Mutating a minibinder against a DUF5318 protein

The target was a DUF5318 domain-containing protein from Actinomycetes: MRIQRQVVDYALQRRSVLAEVYAGRTGVSEVCDANPYLLRAAKFHGKGSDVVCPICRKEQLTLVSWVFGEKLGPVNGSARTAEELVRLAASREEFSVHVVEVCRTCSWNHLVQSYVLGAVPAPKRRRSTGSQGPSRRTATE

The starting design was a helical minibinder of 64 residues: MDEEFMRMFRELMYDAKSDEEKIRLARELIEAYERTGVPSESVRGMIIIAMTAYYKEARRRARQ

The two are predicted to dock like this:
Amino acid sequence: MRIQRQVVDYALQRRSVLAEVYAGRTGVSEVCDANPYLLRAAKFHGKGSDVVCPICRKEQLTLVSWVFGEKLGPVNGSARTAEELVRLAASREEFSVHVVEVCRTCSWNHLVQSYVLGAVPAPKRRRSTGSQGPSRRTATE
Amino acid sequence: MDEEFMRMFRELMYDAKSDEEKIRLARELIEAYERTGVPSESVRGMIIIAMTAYYKEARRRARQ
């Protein structure tokens, strides 16, 4: 991995969700719900890990890295290997990476971390205030 | 169409400050996805992240 910026770690959220499952307040089927596209990505682009699935305990979790950025074109929203991330980071404007863990046996899935790669964008001025700011925070649509 | 989803995804990832805001935005994104007939690959990726991070909590809150 190249230099990661804006790293977010989801371990606390993961622990909280698991506590709800272990307490019986959340059903296993509610957390073992990996999207079919995530499961396919795990098969073809996944990287093994040393972490055993916290639900079924039958396999070690697979990590899948997803990239997002307005300037990525067809690459936007795709699963990428570590080698591909290195190449993208060297050649692309700033984009985010979201690492998901998934159990290919029981379909447990959770975010592990997120971070930013790629060229640092030029500083831009904050736009002046407009009607869009306040209502977006509270609107339900 | 992808622009709308990207805007919503960015709002979820960068602008939301509380867990409640993140859960609401993830639910909105997933509901918009469910109305989409044939989602693009980019939208599918955004939904995977929203589902794995926030959808479970949004569903749980909606049941209360």
């Amino acid at each position: 991995m190249r230099i990661q910026r804006q790293v977010v770690d989801y371990a606390l959220q993961r622990r909280s969700v698991l506590a709800e499952v272990y307490a019986g307040r959340t059903g296993v089927s509610e957390v073992c719900d990996a999207n079919p596209y995530l499961l396919r990505a795990a098969k073809f682009h996944g990287k093994g890990s040393d972490v055993v699935c916290p639900i079924c305990r039958k396999e070690q979790l697979t990590l899948v890295s997803w990239v997002f950025g307005e300037k990525l074109g067809p690459v936007n929203g795709s699963a990428r290997t570590a080698e591909e991330l290195v190449r993208l980071a060297a050649s692309r404007e700033e984009f985010s990476v979201h690492v998901v863990e998934v159990c290919r046996t029981c379909s447990w899935n959770h975010l592990v971390q997120s971070y930013v790669l790629g060229a640092v964008p030029a500083p831009k001025r904050r736009r002046s205030t407009g009607s869009q700011g306040p209502s977006r925070r509270t609107a339900t649509e | 169409m992808d622009e709308e989803f990207m805007r919503m995804f960015r709002e979820l990832m960068y602008d939301a400050k509380s867990d409640e805001e993140k859960i609401r935005l993830a639910r909105e994104l997933i509901e918009a996805y469910e109305r989409t007939g044939v989602p693009s690959e980019s939208v599918r990726g955004m939904i995977i992240i929203a589902m794995t991070a926030y959808y479970k909590e949004a569903r749980r809150r909606a049941r209360q």

The site centred on target strands bearing W66, F68, H98, V100, H110 and L111, with the target's D33, N35, Y37, E70 and N76 around them. The binder met this surface with its first and third helices. All structures and outcomes here were computed predictions, and nothing was measured in the laboratory. Each step started from the best design so far, and only improvements were kept.

Step 1 paired F9Y with K56Y. F9, in the binder's first helix, lay against target F68, while K56, in the third, formed a salt bridge with target D33 and a hydrogen bond with target N109. The pair was predicted to diminish binding. The binder could no longer be placed reliably, and either the added hydroxyl at position 9 or the lost charge at 56 could have been responsible.

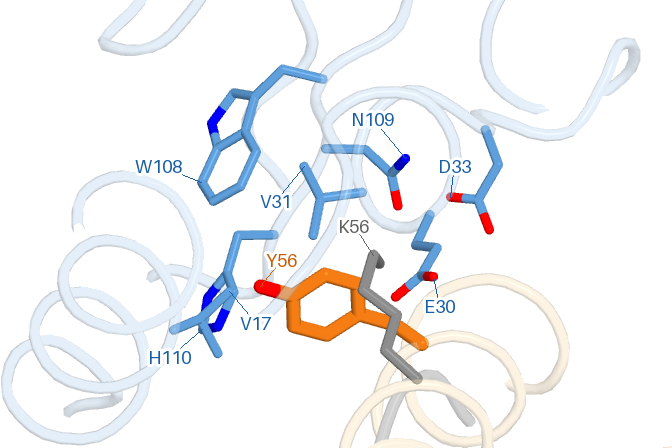
K56Y is shown near target D33 and N109, with the old side chain gray, the new one orange and target residues blue. Each close-up shows one of several predicted models, with close polar atoms joined by dashes; the text goes by what most predictions agree on, which may be fewer bonds.

Step 2 made F9H, changing the ring that touched target F68. Predicted binding stayed about level. Histidine still met F68, suggesting that a slightly smaller ring could do the same job. New contacts elsewhere, including a salt bridge from binder R59 to target D33, brought no clear benefit.

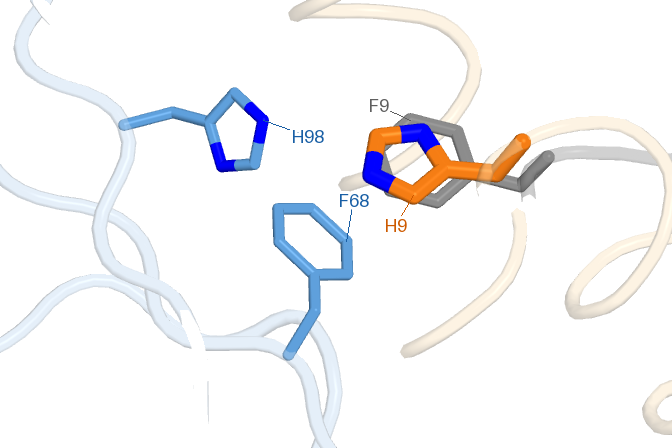
F9H is shown with target F68 and H98.

In step 3, M13N replaced a first-helix methionine resting on target H98. Binding was predicted to be much the same. Asparagine hydrogen-bonded to H98, so a polar contact may have made up for the lost packing.

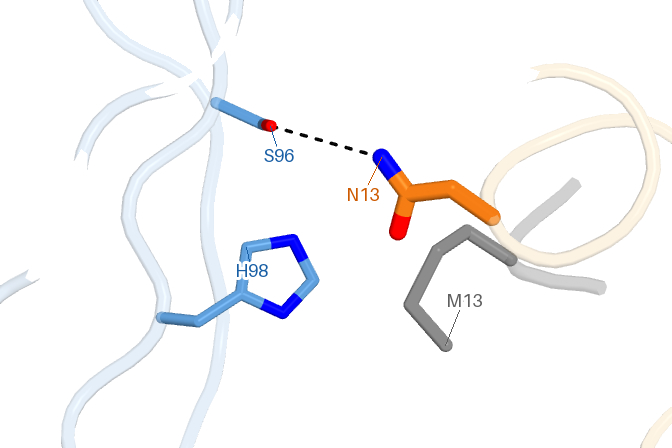
M13N is shown with target S96 and H98.

Step 4 combined R10P and K56R, changing the binder's salt-bridge partners for target E70 and D33, respectively. Together they diminished predicted binding, and no dependable arrangement emerged. Proline removes the charge and tends to break helices, which made it a suspect, although this step could not separate the mutations.

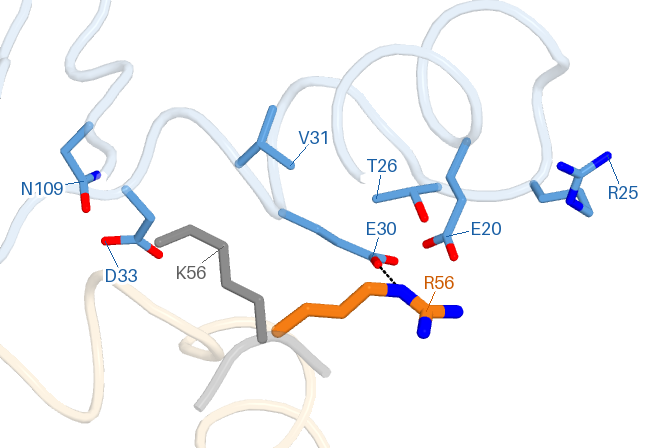
K56R is shown with target E30, V31, D33 and N109.

Step 5 tried S42N in the third helix, where serine touched target N76 and hydrogen-bonded to its backbone. The prediction hardly moved. Asparagine preserved both interactions, which probably explained the even exchange.

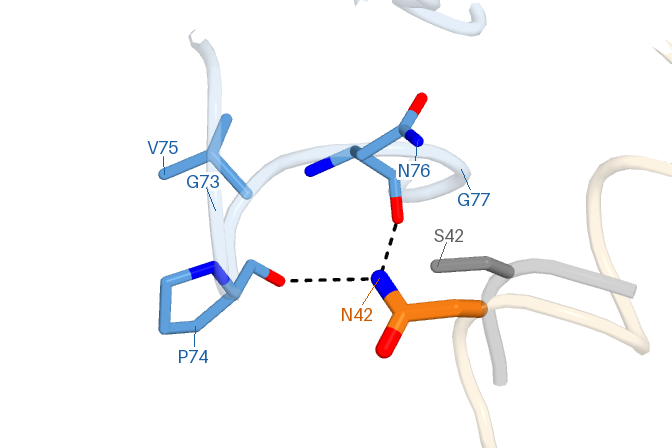
S42N is shown with target V75, N76 and G77.

Step 6 introduced T52I, at a third-helix threonine lying against target V100 and H110. This was predicted to boost binding, and it became the best design so far. Isoleucine kept those neighbours and also reached target L111, plausibly because a larger, wholly nonpolar side chain suited that hydrophobic patch. The binder shifted as well, bringing its M6 onto target F68 and losing, among other contacts, the hydrogen bond from its K56 to target N109, so the cause may not have been purely local.

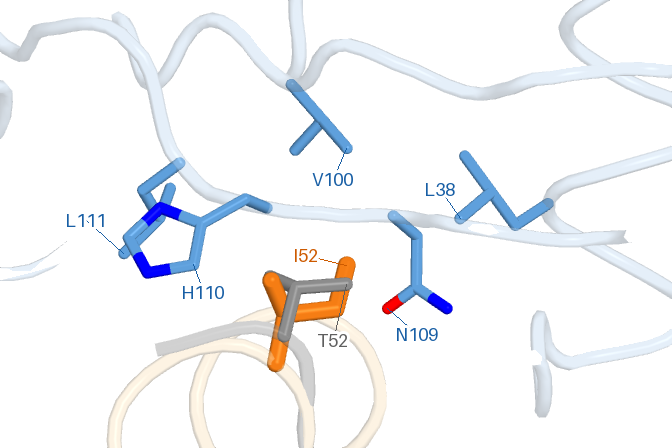
T52I is shown with target V100, H110 and L111.

With T52I in place, step 7 tested S42A and Y54F. Binder S42 now simply rested on target N76, and Y54, in the same helix, had no lasting target contact. Predicted binding was essentially unchanged, and neither mutation was kept. Alanine still touched N76 and phenylalanine remained out of contact, so neither hydroxyl seemed important.

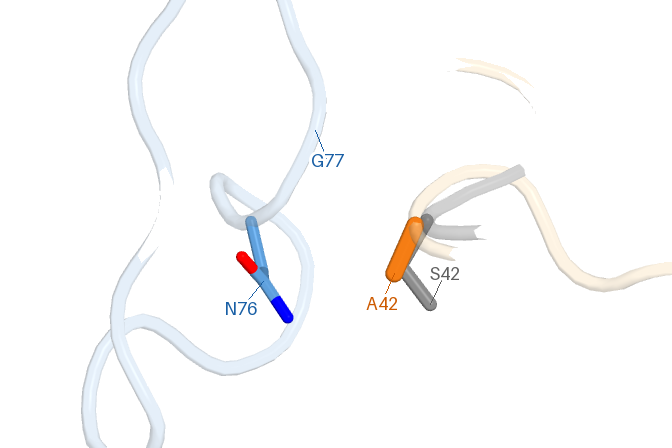
S42A is shown with target N76 and G77.

Step 8 was G45L, at a third-helix glycine that just grazed target W66, F68 and G77. It was predicted to diminish binding sharply, leaving no trustworthy picture of the complex. Glycine probably let the helix lie close to the target's aromatic rings, where leucine would have had no room.

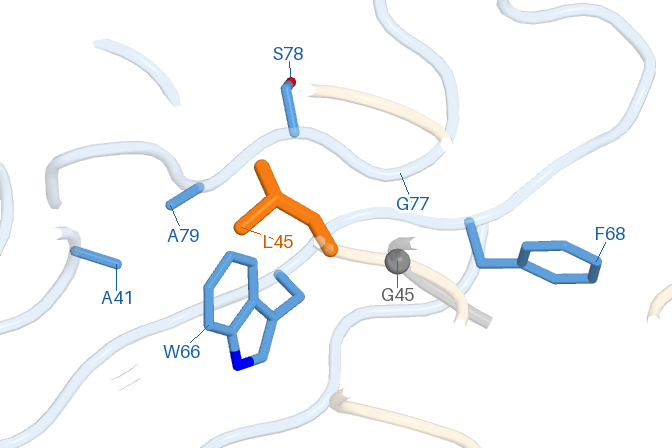
G45L is shown with target W66, F68 and G77.

Step 9 made K56R alone, where lysine touched target V31 and paired with target D33. Expected binding held about steady, so lysine stayed. Arginine retained those contacts and added hydrogen bonds to target V31 and N109, yet the positive charge common to both residues may have been enough. This also pointed toward proline as the trouble in step 4, though that design lacked T52I.

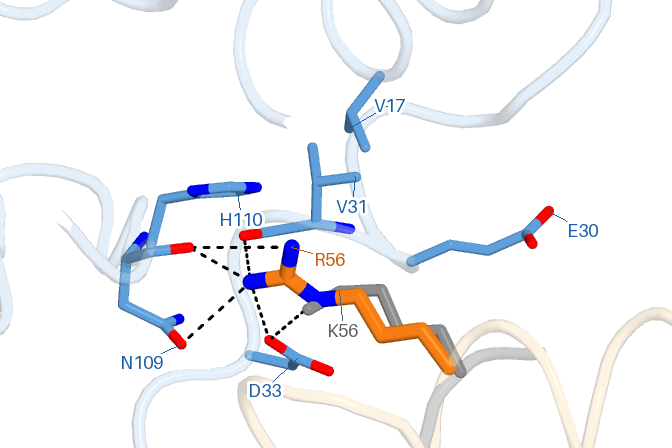
K56R is shown with target V31, D33 and N109.

In step 10, I49V shortened a third-helix isoleucine nestled among target W66, F68 and H98. The mutation diminished predicted binding. Valine reached the same residues, so the contacts alone did not explain the loss, but with one carbon fewer it may have filled the space less snugly.

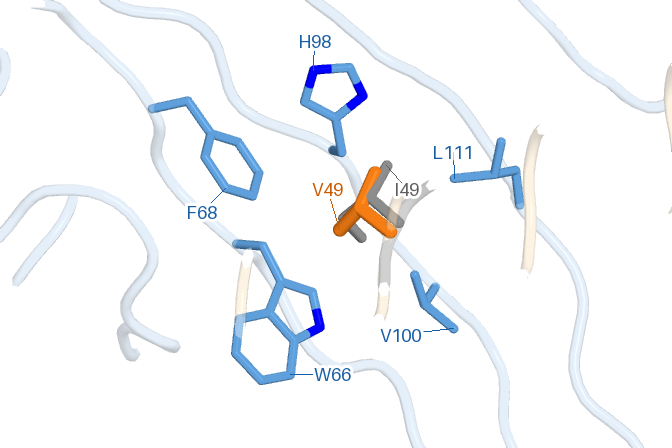
I49V is shown with target W66, F68 and H98.

Step 11 joined S42W and R44V, at third-helix positions touching target N76 and Y37, respectively. Binding was predicted to diminish greatly, and the binder's position became uncertain. Tryptophan may have crowded the target loop, or valine, short and less comfortable in helices, may have served poorly beside Y37.

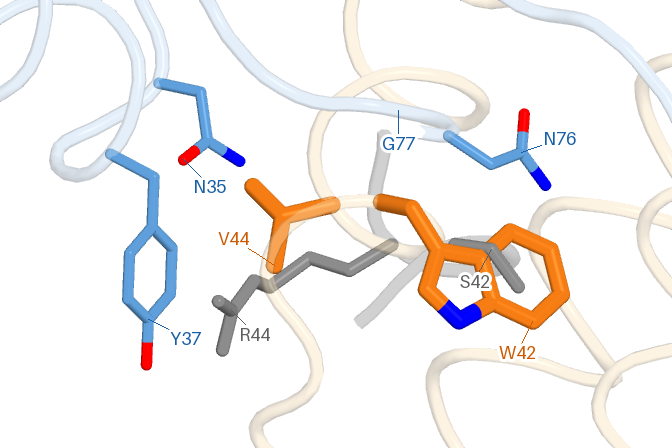
S42W and R44V are shown with target N35, Y37, N76 and G77.

Step 12 combined D19Y and S42A. D19, in the binder's second helix, made no regular target contact, while its S42 lay against target N76. The combination was predicted to boost binding, and both mutations joined T52I in the best design so far. Tyrosine only brushed target Q13, and alanine stayed on N76. Elsewhere, binder K56 regained its hydrogen bond to target N109, and binder R60 met target T26. The level result in step 7 hinted that D19Y mattered, but neither mutation was tested alone.

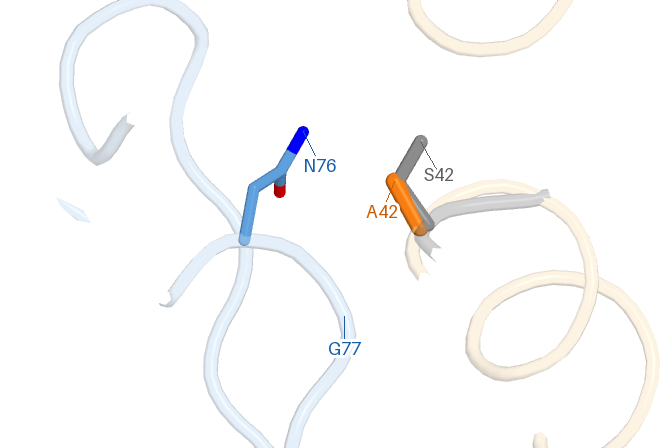
S42A is shown beside target N76 and G77.

Step 13 tried F9W, where the binder's phenylalanine now touched both target F68 and H98. This diminished predicted binding by a wide margin. Tryptophan kept F68 but lost H98, and although some contacts formed elsewhere, binder M6 came away from target F68 and G69. The larger ring probably disturbed the seating of the first helix.

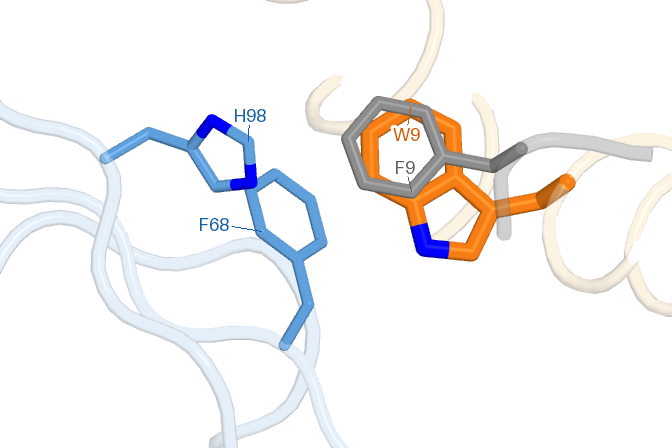
F9W is shown with target F68 and H98.

Step 14 made F9S, replacing that same ring against target F68 and H98. It too was predicted to diminish binding severely, and it gave no reliable bound structure. Taken with histidine and tryptophan, serine suggested that this position needed a flat ring of moderate size.

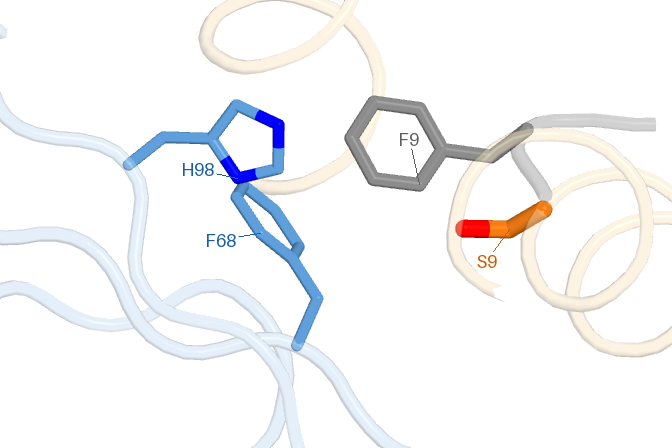
F9S is shown with target F68 and H98.

Step 15 paired R44L with A53V in the third helix. Binder R44 leaned on target Y37, and the backbone of binder A53 hydrogen-bonded to target Q13. Computed binding diminished. Leucine still met Y37, while valine lacked the Q13 bond and only skimmed target L111. Binder I48 also lost target N35, and binder I49 lost target H98, suggesting a less well seated helix for which either mutation could have been to blame.

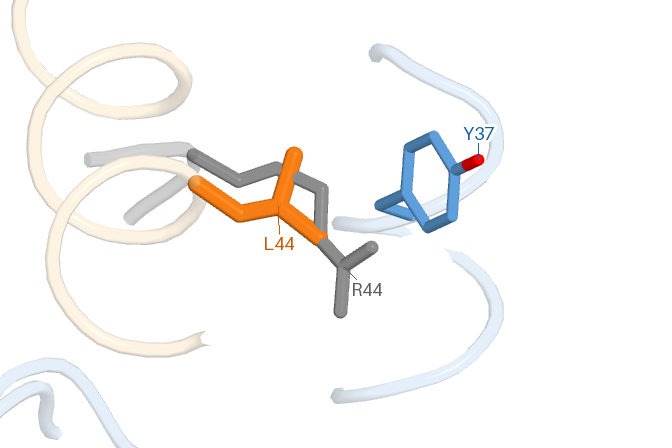
R44L is shown with target Y37.

Step 16 introduced I48S, at a third-helix isoleucine contacting target N35, Y37 and W66. Predicted binding diminished steeply, and the complex could not be modelled with confidence. Serine was probably too small and polar to cover those aromatic surfaces.

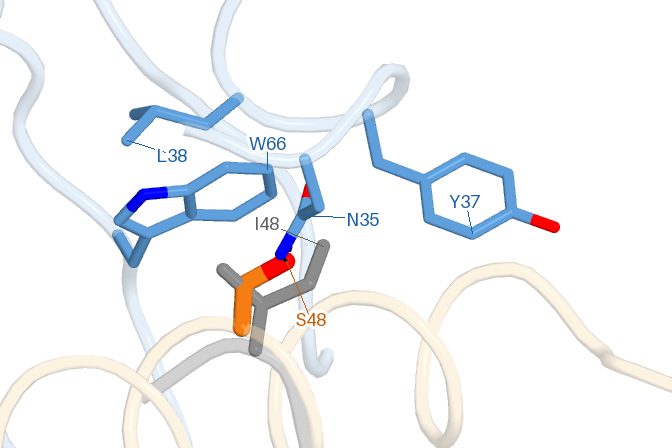
I48S is shown with target N35, Y37, L38 and W66.

Step 17 tested I48Y at the same spot beside target N35, Y37 and W66. It was also predicted to diminish binding heavily, again with no settled placement. Since both a smaller and a larger residue fared badly, the site seemed to prefer a medium-sized aliphatic side chain.

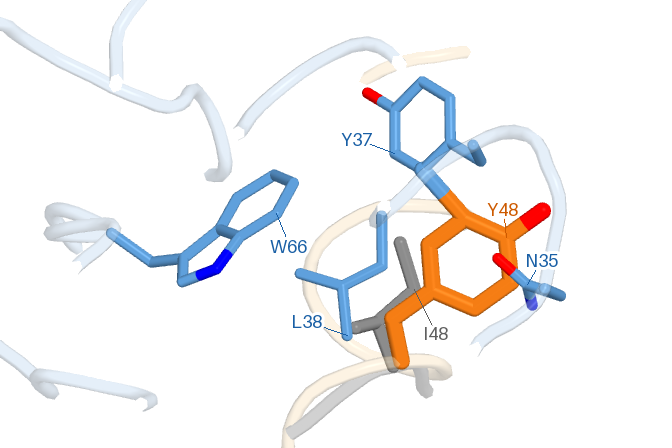
I48Y is shown with target N35, Y37, L38 and W66.

In step 18, I52Y replaced the isoleucine lying on target V100, H110 and L111. The mutation greatly diminished expected binding, and its contacts could not be trusted. A patch that favored isoleucine over threonine probably could not accommodate a long, rigid ring with a polar tip.

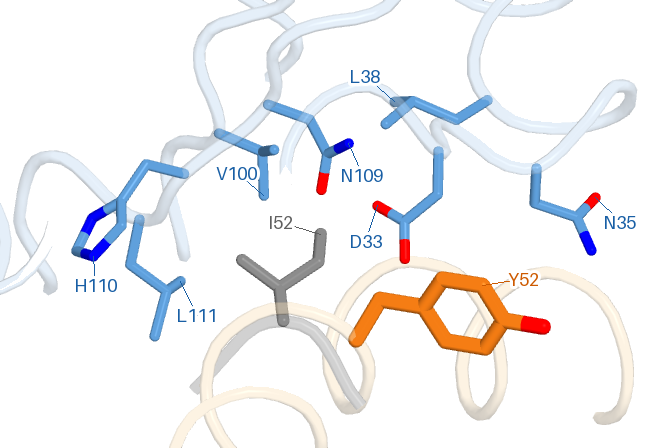
I52Y is shown with target L38, V100, H110 and L111.

Step 19 made Y55G, removing a third-helix tyrosine that had no consistent contact with the target. This was predicted to boost binding strongly, and it was kept. Glycine made no lasting contact either. Binder R44 gained a hydrogen bond to target Y37 while binder R60 left target T26, but these changes did not explain so large a gain, especially as glycine usually destabilizes helices.

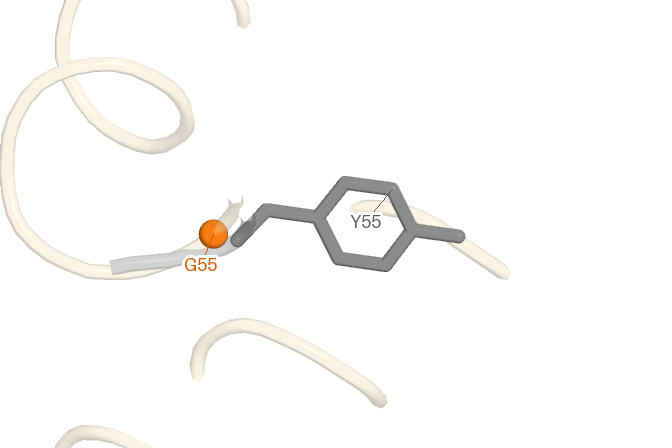
Y55G is shown with no target residue close enough to be drawn.

The best design overall carried D19Y, S42A, T52I and Y55G, and was predicted to bind far better than the starting design, with a confidently modelled interface. Its sequence was: MDEEFMRMFRELMYDAKSYEEKIRLARELIEAYERTGVPSEAVRGMIIIAMIAYGKEARRRARQ

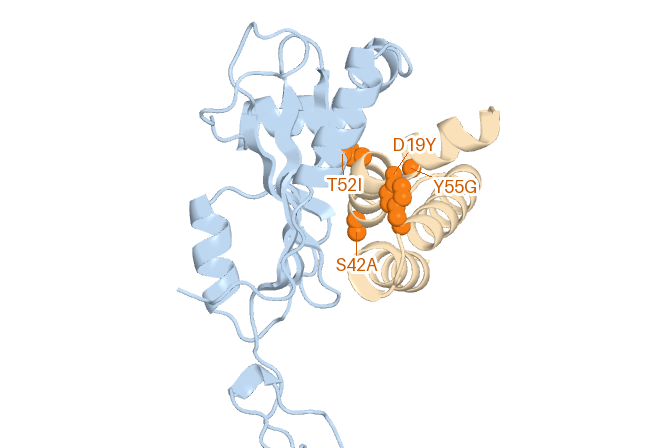
The final complex is shown with the target pale blue, the binder pale orange and the side chains that differ from the start as orange spheres.

What, then, did this target want? The predictions favored a closely fitted hydrophobic face on the binder's third helix, with I48 on target N35 and W66, I49 among target W66, F68, H98 and L111, and I52 on target V100, H110 and L111. Glycine at binder position 45 appeared to allow that close approach. On the first helix they favored a moderately sized ring at position 9 against target F68, which binder M6 and M46 also touched.

Around that core, binder R10 and K56 offered positive charges to target E70 and D33, and binder R44 met target Y37. The rim was more forgiving, accepting asparagine at binder position 13, asparagine or alanine at 42, and arginine at 56, although extra hydrogen bonds did not ensure a gain. The predictions also favored glycine over tyrosine at 55, and D19Y together with S42A, for reasons that remained unclear. They argued against bulk at 45, shortening the isoleucines at 48 or 49, tyrosine at 48 or 52, a very small or very large side chain at 9 and, less certainly, proline in the first helix.